Engineer: The target is the HTH-type transcriptional regulator IscR from Synergistota.

Target sequence: MVAIRLSTKTRYGLRALLYMADRYDGERAIPIGEISREQGVSEKYLEQLFLILRRNGLVRSVRGAQGGYLLGKPPDDTTIAEVVDALEGDIAFADCLSEGGCRNRGTCPTHELWSRLKESIDDILEDTTLADLLGERTETDSTGDAPRGCPAR

Starting minibinder: SRREEREERLERVKERMREQFKKLREEARENGFSEEIIEEVEEMEEEFEDFLEDIFEAVRERQ

Analyst: Every structure and effect here comes from computational prediction, not measurement.

Engineer: The first step is R2H and M17V, in the binder's first helix. Arg2 touches target Asp22, Leu134 and Glu136, and Met17 touches target Ile124. Would the predicted grip loosen?

Analyst: No, it stays about the same. His2 keeps only Glu136, now hydrogen-bonded, while Val17 adds target Ile121. The starting sequence remains the working design.

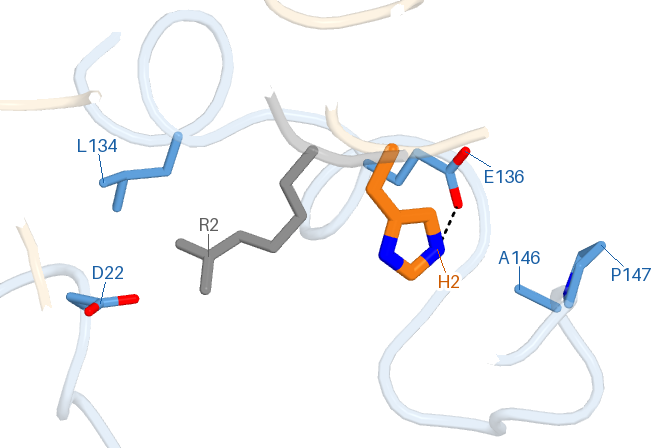
R2H near target Asp22, Leu134 and Glu136, with the old side chain gray, the new one orange and target residues blue. Each close-up shows one of several predicted models, with close polar atoms joined by dashes; the text counts only contacts that most of the models share.

Engineer: F48L and V59L are in the second helix. Phe48 covers target Ile121, Ile124 and Leu125, and Val59 meets target Leu18, Leu133 and Leu134. A colleague expects poorer binding. Is that so?

Analyst: Yes, predicted binding is weaker, so both are dropped. Leu48 touches only target Leu6 and Ile121, and Leu59 only Leu18. Thinner hydrophobic packing at either site could explain it.

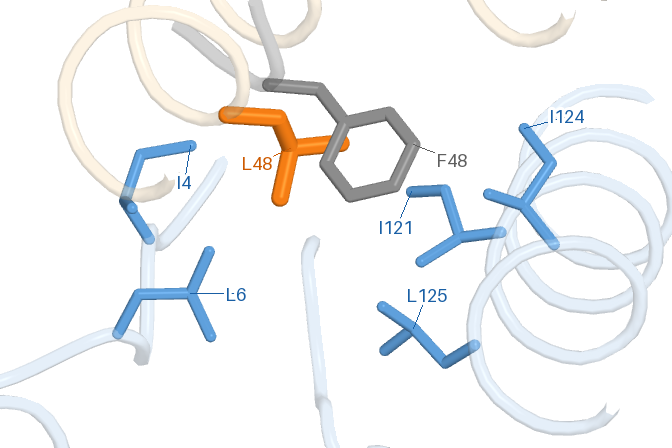
F48L among target Leu6, Ile121, Ile124 and Leu125.

Engineer: In the first helix, Glu5 grazes target Gly135 and Glu136, and Glu27 forms a salt bridge with target Arg116. With E5M and E27F, would the modelled hold be firmer?

Analyst: Yes, firmer, and both enter the working design. Met5 rests on target Gly135 and Arg137, while Phe27 spreads over target Glu112, Leu113 and Arg116. Burying more surface probably outweighs an exposed salt bridge, though neither mutation is tested alone.

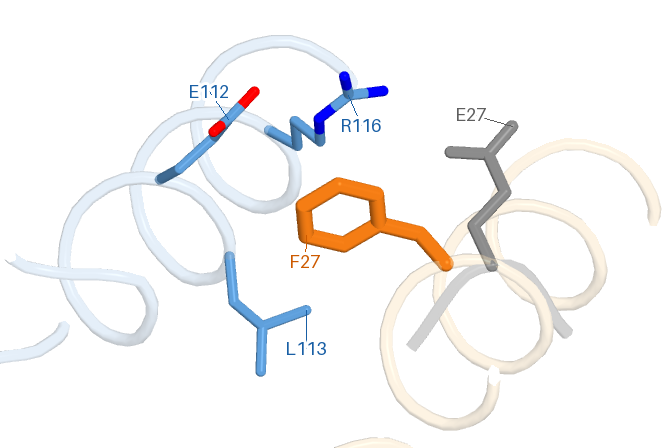
E27F beside target Glu112, Leu113 and Arg116.

Engineer: Next are R9H and V13T, on the same helix. Arg9 pairs with target Asp132, and Val13 brushes target Ile124 and Thr128. Does the design lose grip?

Analyst: No, its computed grip is similar, and neither is kept. His9 stays against Asp132 and hydrogen-bonds to Thr128, perhaps offsetting the lost salt bridge. Thr13 remains peripheral.

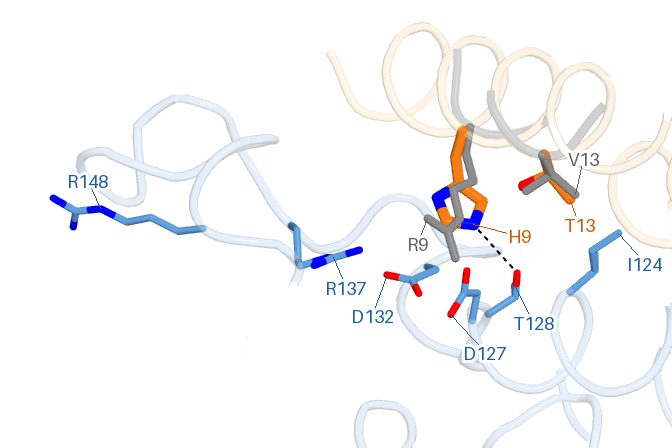
R9H and V13T near target Ile124, Thr128 and Asp132.

Engineer: R9Q and D54W alter two salt-bridge partners: Arg9, with target Asp132, and second-helix Asp54, with target Arg11. Is binding poorer than in the working design?

Analyst: Yes, it is predicted to be, so we discard them. Gln9 still touches Asp132, and Trp54 lies on target Arg11, Tyr12 and Arg15. Both bridges go, and binder Phe48 loses target Ile124 and Leu125. Any of these losses may matter.

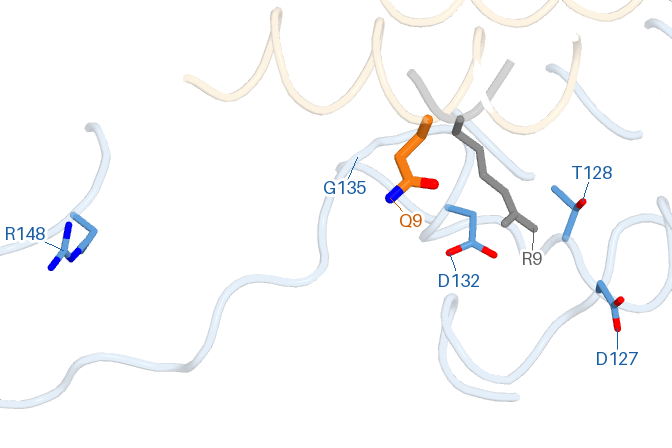
R9Q near target Thr128, Asp132 and Gly135.

Engineer: Midway along the first helix, Met17 contacts target Ile124 and Gln20 contacts target Ser120. Would M17V with Q20R hold more firmly?

Analyst: No, the modelled hold is about as firm as before. Val17 retains Ile124 and Arg20 adds a salt bridge to target Asp123, but that does not earn the pair a place.

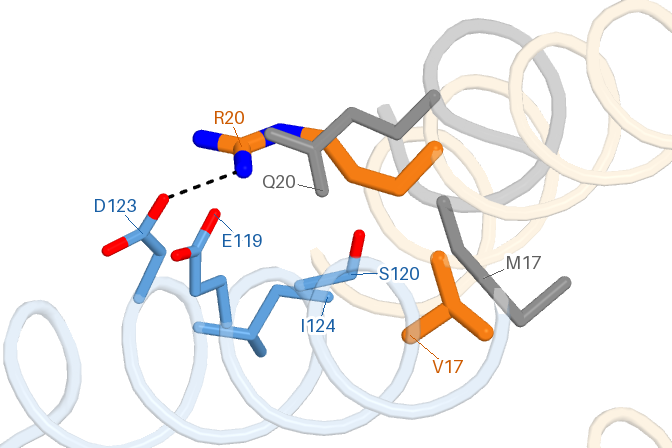
Q20R and M17V near target Ser120, Asp123 and Ile124.

Engineer: Now Q20R comes with R9N, replacing the glutamine at target Ser120 and the arginine paired with target Asp132. Would the grip slacken?

Analyst: No, it is predicted to tighten, and both join the working design. Arg20 again reaches target Asp123, while the short amide of Asn9 hydrogen-bonds to the backbone of Asp132. Since Q20R brought no gain alongside M17V, Asn9 or the combination may be responsible.

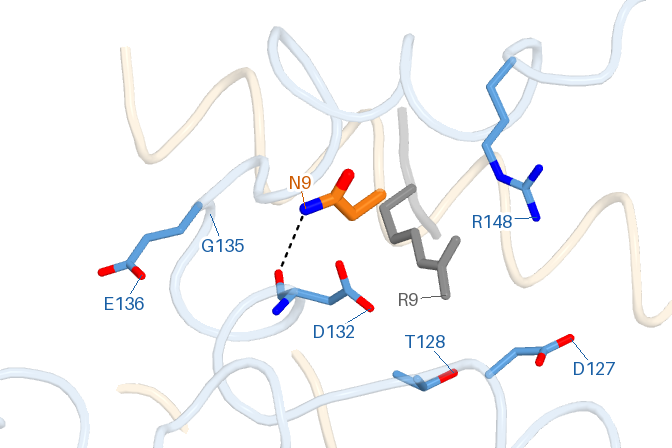
R9N near target Asp132, Gly135 and Glu136.

Engineer: What about L24I and R60N? First-helix Leu24 sits against target Leu113, Arg116 and Leu117, while second-helix Arg60 has no lasting contact. Is binding weaker?

Analyst: Yes, in the prediction, so neither stays. Ile24 loses Leu113, and Asn60 makes no steady contact. Asparagine suits helices poorly, which may contribute, but the cause is unresolved.

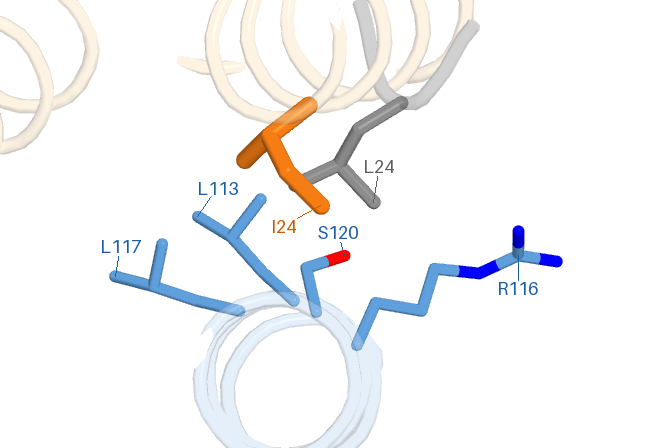
L24I beside target Leu113, Arg116 and Leu117.

Engineer: Asn9 bonds to the backbone of target Asp132, and Arg20 pairs with target Asp123. Would N9R and R20M give a firmer hold?

Analyst: No, the computed hold is less firm, so Asn9 and Arg20 remain. Arg9 regains its salt bridge and bonds to the backbone of target Glu136. Met20 touches target Ser120, Asp123 and Ile124 but is uncharged. Losing the Asp123 bridge, Asn9's bond or both could be the cost.

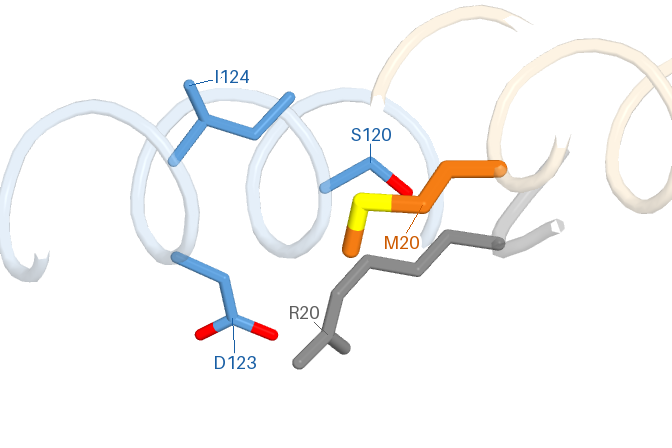
R20M beside target Ser120, Asp123 and Ile124.

Engineer: D54E and A58L lie late in the second helix, where Asp54 pairs with target Arg11 and Ala58 touches target Arg15. Does the grip loosen?

Analyst: No, the predicted grip tightens, and the working design takes both. Glu54 preserves the salt bridge and reaches target Leu6. Leu58 contacts target Leu6, Leu14, Arg15 and Leu18, plausibly filling hydrophobic space that alanine leaves empty. Their separate shares are unknown.

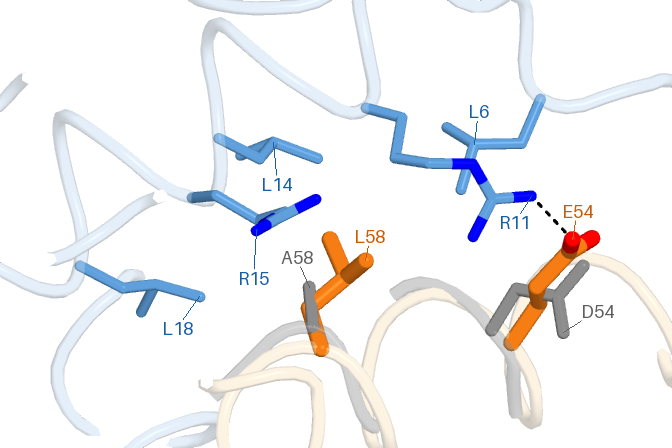
A58L and D54E among target Leu6, Arg11, Leu14, Arg15 and Leu18.

Engineer: Then come R16F and V59I, one per helix. Arg16 touches target Ile124 and pairs with Asp127, while Val59 meets target Leu18 and Leu134. Is my colleague right to expect poorer binding?

Analyst: No, predicted binding is comparable, and neither is adopted. Phe16 lies across target Asp123, Ile124 and Asp127, while Ile59 loses Leu18. Binder Arg12 now pairs with Asp127, perhaps compensating.

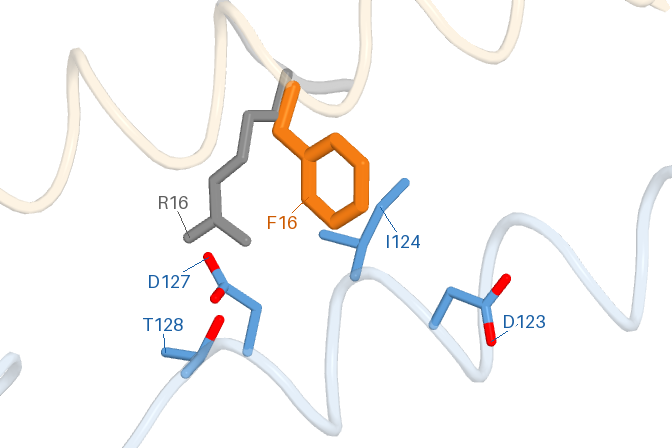
R16F beside target Asp123, Ile124 and Asp127.

Engineer: Second-helix Met44 contacts target Ile4, Phe93 and Leu117, and terminal Gln63 skims target Arg15. Would M44I and Q63N strengthen the hold?

Analyst: No, the modelled hold is much as before, so we pass over them. Ile44 rests on target Trp114 and Leu117, apparently an even hydrophobic trade. Asn63 has no stable contact.

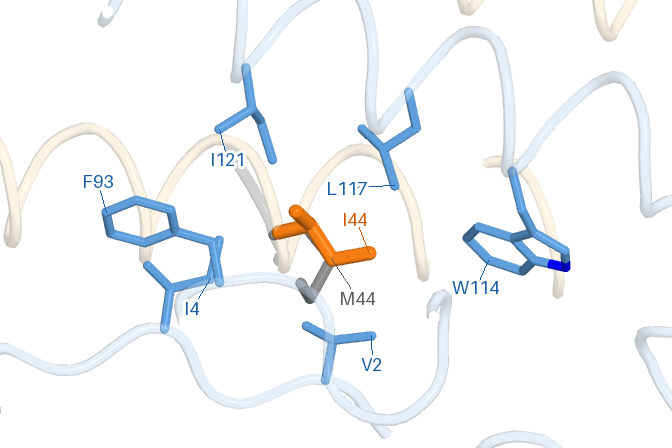
M44I among target Ile4, Phe93, Trp114 and Leu117.

Engineer: Q63N returns with I55L. Besides Gln63's glancing contact, this affects second-helix Ile55, which meets target Leu6, Leu14, Ile80 and Leu133. Is grip lost?

Analyst: No, the computed grip holds level, and the working design stands. Asn63 again sits free. Leu55 keeps just Ile80 and Leu133, which seems sufficient.

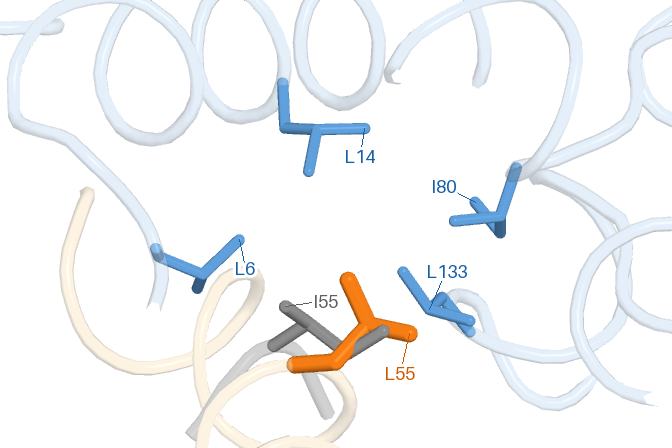
I55L among target Leu6, Leu14, Ile80 and Leu133.

Engineer: Suppose that same Ile55 mutation, I55L, accompanies R2H. Arg2 pairs with target Asp22 and bonds to the backbone of Leu134. Is binding poorer?

Analyst: No, it is predicted to be comparable, and neither carries forward. Leu55 packs as in the previous step, and His2 only grazes target Leu134 and Gly135. Arg2's bonds look dispensable.

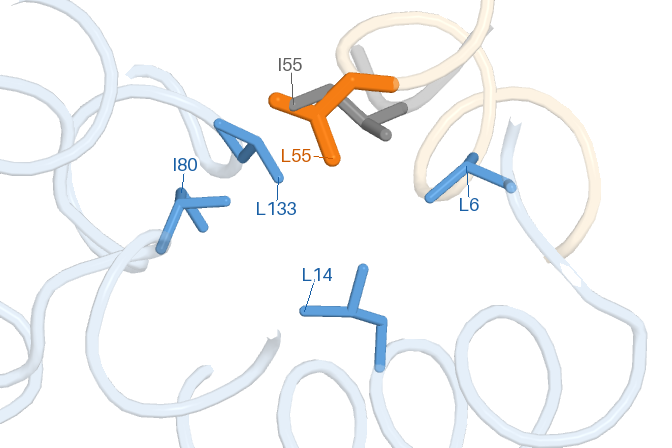
I55L with target Leu6, Leu14, Ile80 and Leu133.

Engineer: Phe33, in the binder's connecting loop, covers target Pro109, Thr110 and Leu113. Second-helix Phe51 lies along target Ile4, Arg5 and Leu6. Would F33H and F51L hold more firmly?

Analyst: No, about as firmly in the model, so both phenylalanines stay. His33 keeps Thr110 and Leu113 and hydrogen-bonds to Pro109's backbone. Leu51 gives up Ile4, apparently at little cost.

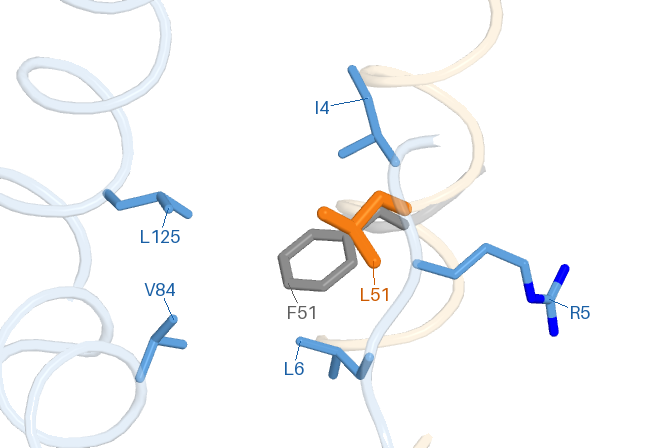
F51L beside target Ile4, Arg5 and Leu6.

Engineer: Now F33H, at that Pro109 patch of the target, comes with E47Q. Second-helix Glu47 touches target Ala3 and bonds to Ile4's backbone. Would the grip weaken?

Analyst: No, the predicted grip is unchanged, as is the working design. His33 retains the loop's contacts and again bonds to Pro109. Gln47 loses Ala3 but preserves the backbone bond, which evidently needs no charge.

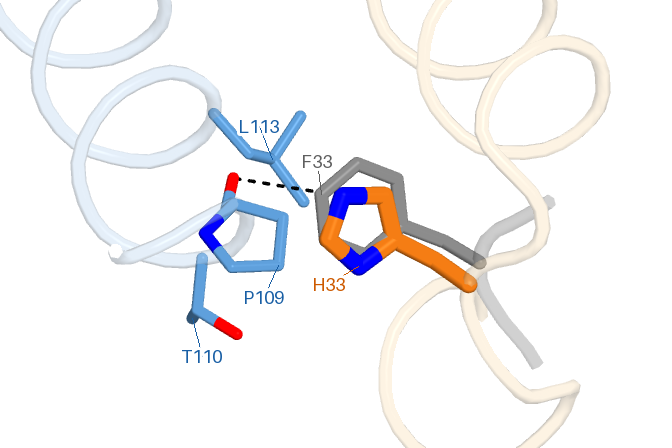
F33H beside target Pro109, Thr110 and Leu113.

Engineer: F21S and L24V shrink two first-helix residues. Phe21 contacts target Leu117 and Ile121, and Leu24 contacts target Leu113, Arg116 and Leu117. My colleague expects weaker binding. Do you agree?

Analyst: No, computed binding is comparable, though neither is retained. Ser21 loses steady contact, and Val24 loses Leu113. Binder Met17 picks up Ile121, but the contacts do not fully explain this tolerance. It also casts doubt on blaming Leu113 for the L24I result.

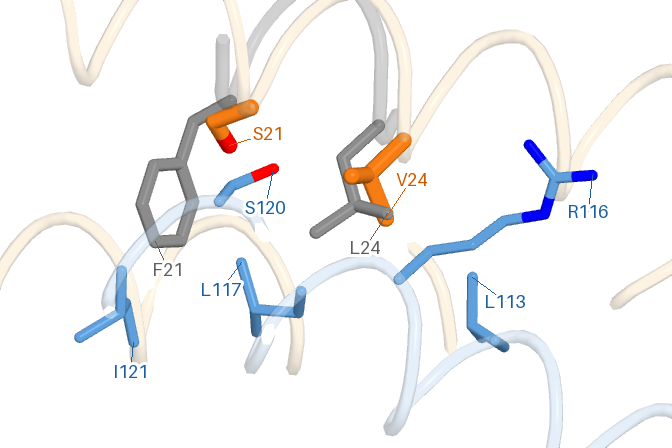
L24V and F21S near target Leu113, Arg116, Leu117 and Ile121.

Engineer: Phe27 covers target Glu112, Leu113 and Arg116, and Leu58 meets target Leu6, Leu14, Arg15 and Leu18. With F27M and L58Y, would the hold be firmer?

Analyst: No, it is predicted to be less firm, and both are rejected. Met27 loses Glu112, while Tyr58 touches only target Arg11 and Arg15. Tyrosine may be too bulky to settle among the leucines, although Met27 could share the blame.

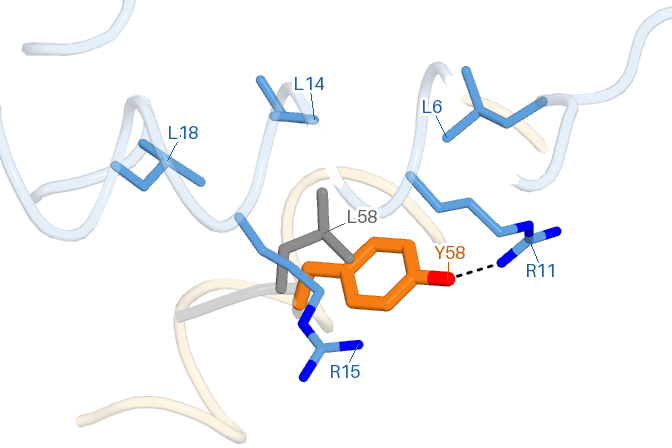
L58Y near target Leu6, Arg11, Leu14, Arg15 and Leu18.

Engineer: Consider F48Y and E61R. Phe48 contacts target Ile4, Ile121, Ile124 and Leu125, while Glu61, in the binder's tail, brushes target Arg11 and Arg15. Would the grip loosen?

Analyst: Yes, the predicted grip loosens greatly, so neither is kept. Tyr48 meets target Ile4, Phe93 and Ile121, losing Ile124 and Leu125. Its hydroxyl probably suits this greasy site badly. Arg61 also puts positive charge near Arg15, so the cause may be shared.

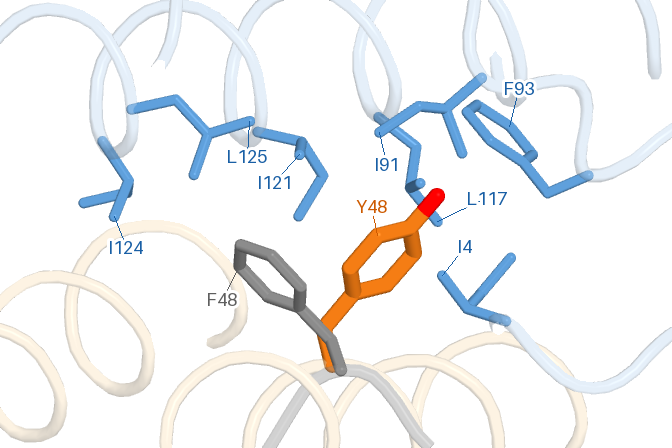
F48Y among target Ile4, Phe93, Ile121, Ile124 and Leu125.

Engineer: Which design is best overall?

Analyst: The one carrying E5M, R9N, Q20R, E27F, D54E and A58L. Its modelled interface is confident, and its predicted binding is far better than at the start.

Final sequence: SRREMREENLERVKERMRERFKKLREFARENGFSEEIIEEVEEMEEEFEDFLEEIFELVRERQ

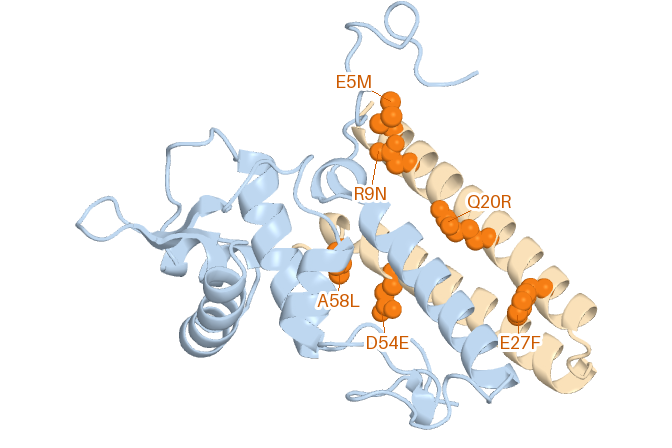
The final complex, with the target pale blue, the binder pale orange and side chains that differ from the start as orange spheres.

Engineer: What does this target want from a binder?

Analyst: The predictions favor broad hydrophobic coverage. Binder Phe48 fits against target Ile121, Ile124 and Leu125, and binder Leu58 against target Leu6, Leu14 and Leu18, supported by aliphatic residues at binder positions 55 and 59. Binder Phe27 covers target Leu113 and Arg116, and binder Met5 lies by target Gly135.

Around that packing, they favor matched polar groups on the binder: Asn9 at the backbone of target Asp132, Arg20 facing target Asp123, and an acid at position 54 facing target Arg11. Binder positions 2, 17, 33 and 44 look more forgiving.

They disfavor leucine or tyrosine at binder position 48, tyrosine at 58, tryptophan at 54, and possibly added positive charge near target Arg15. Every mutation comes in a pair, so each individual preference remains an inference.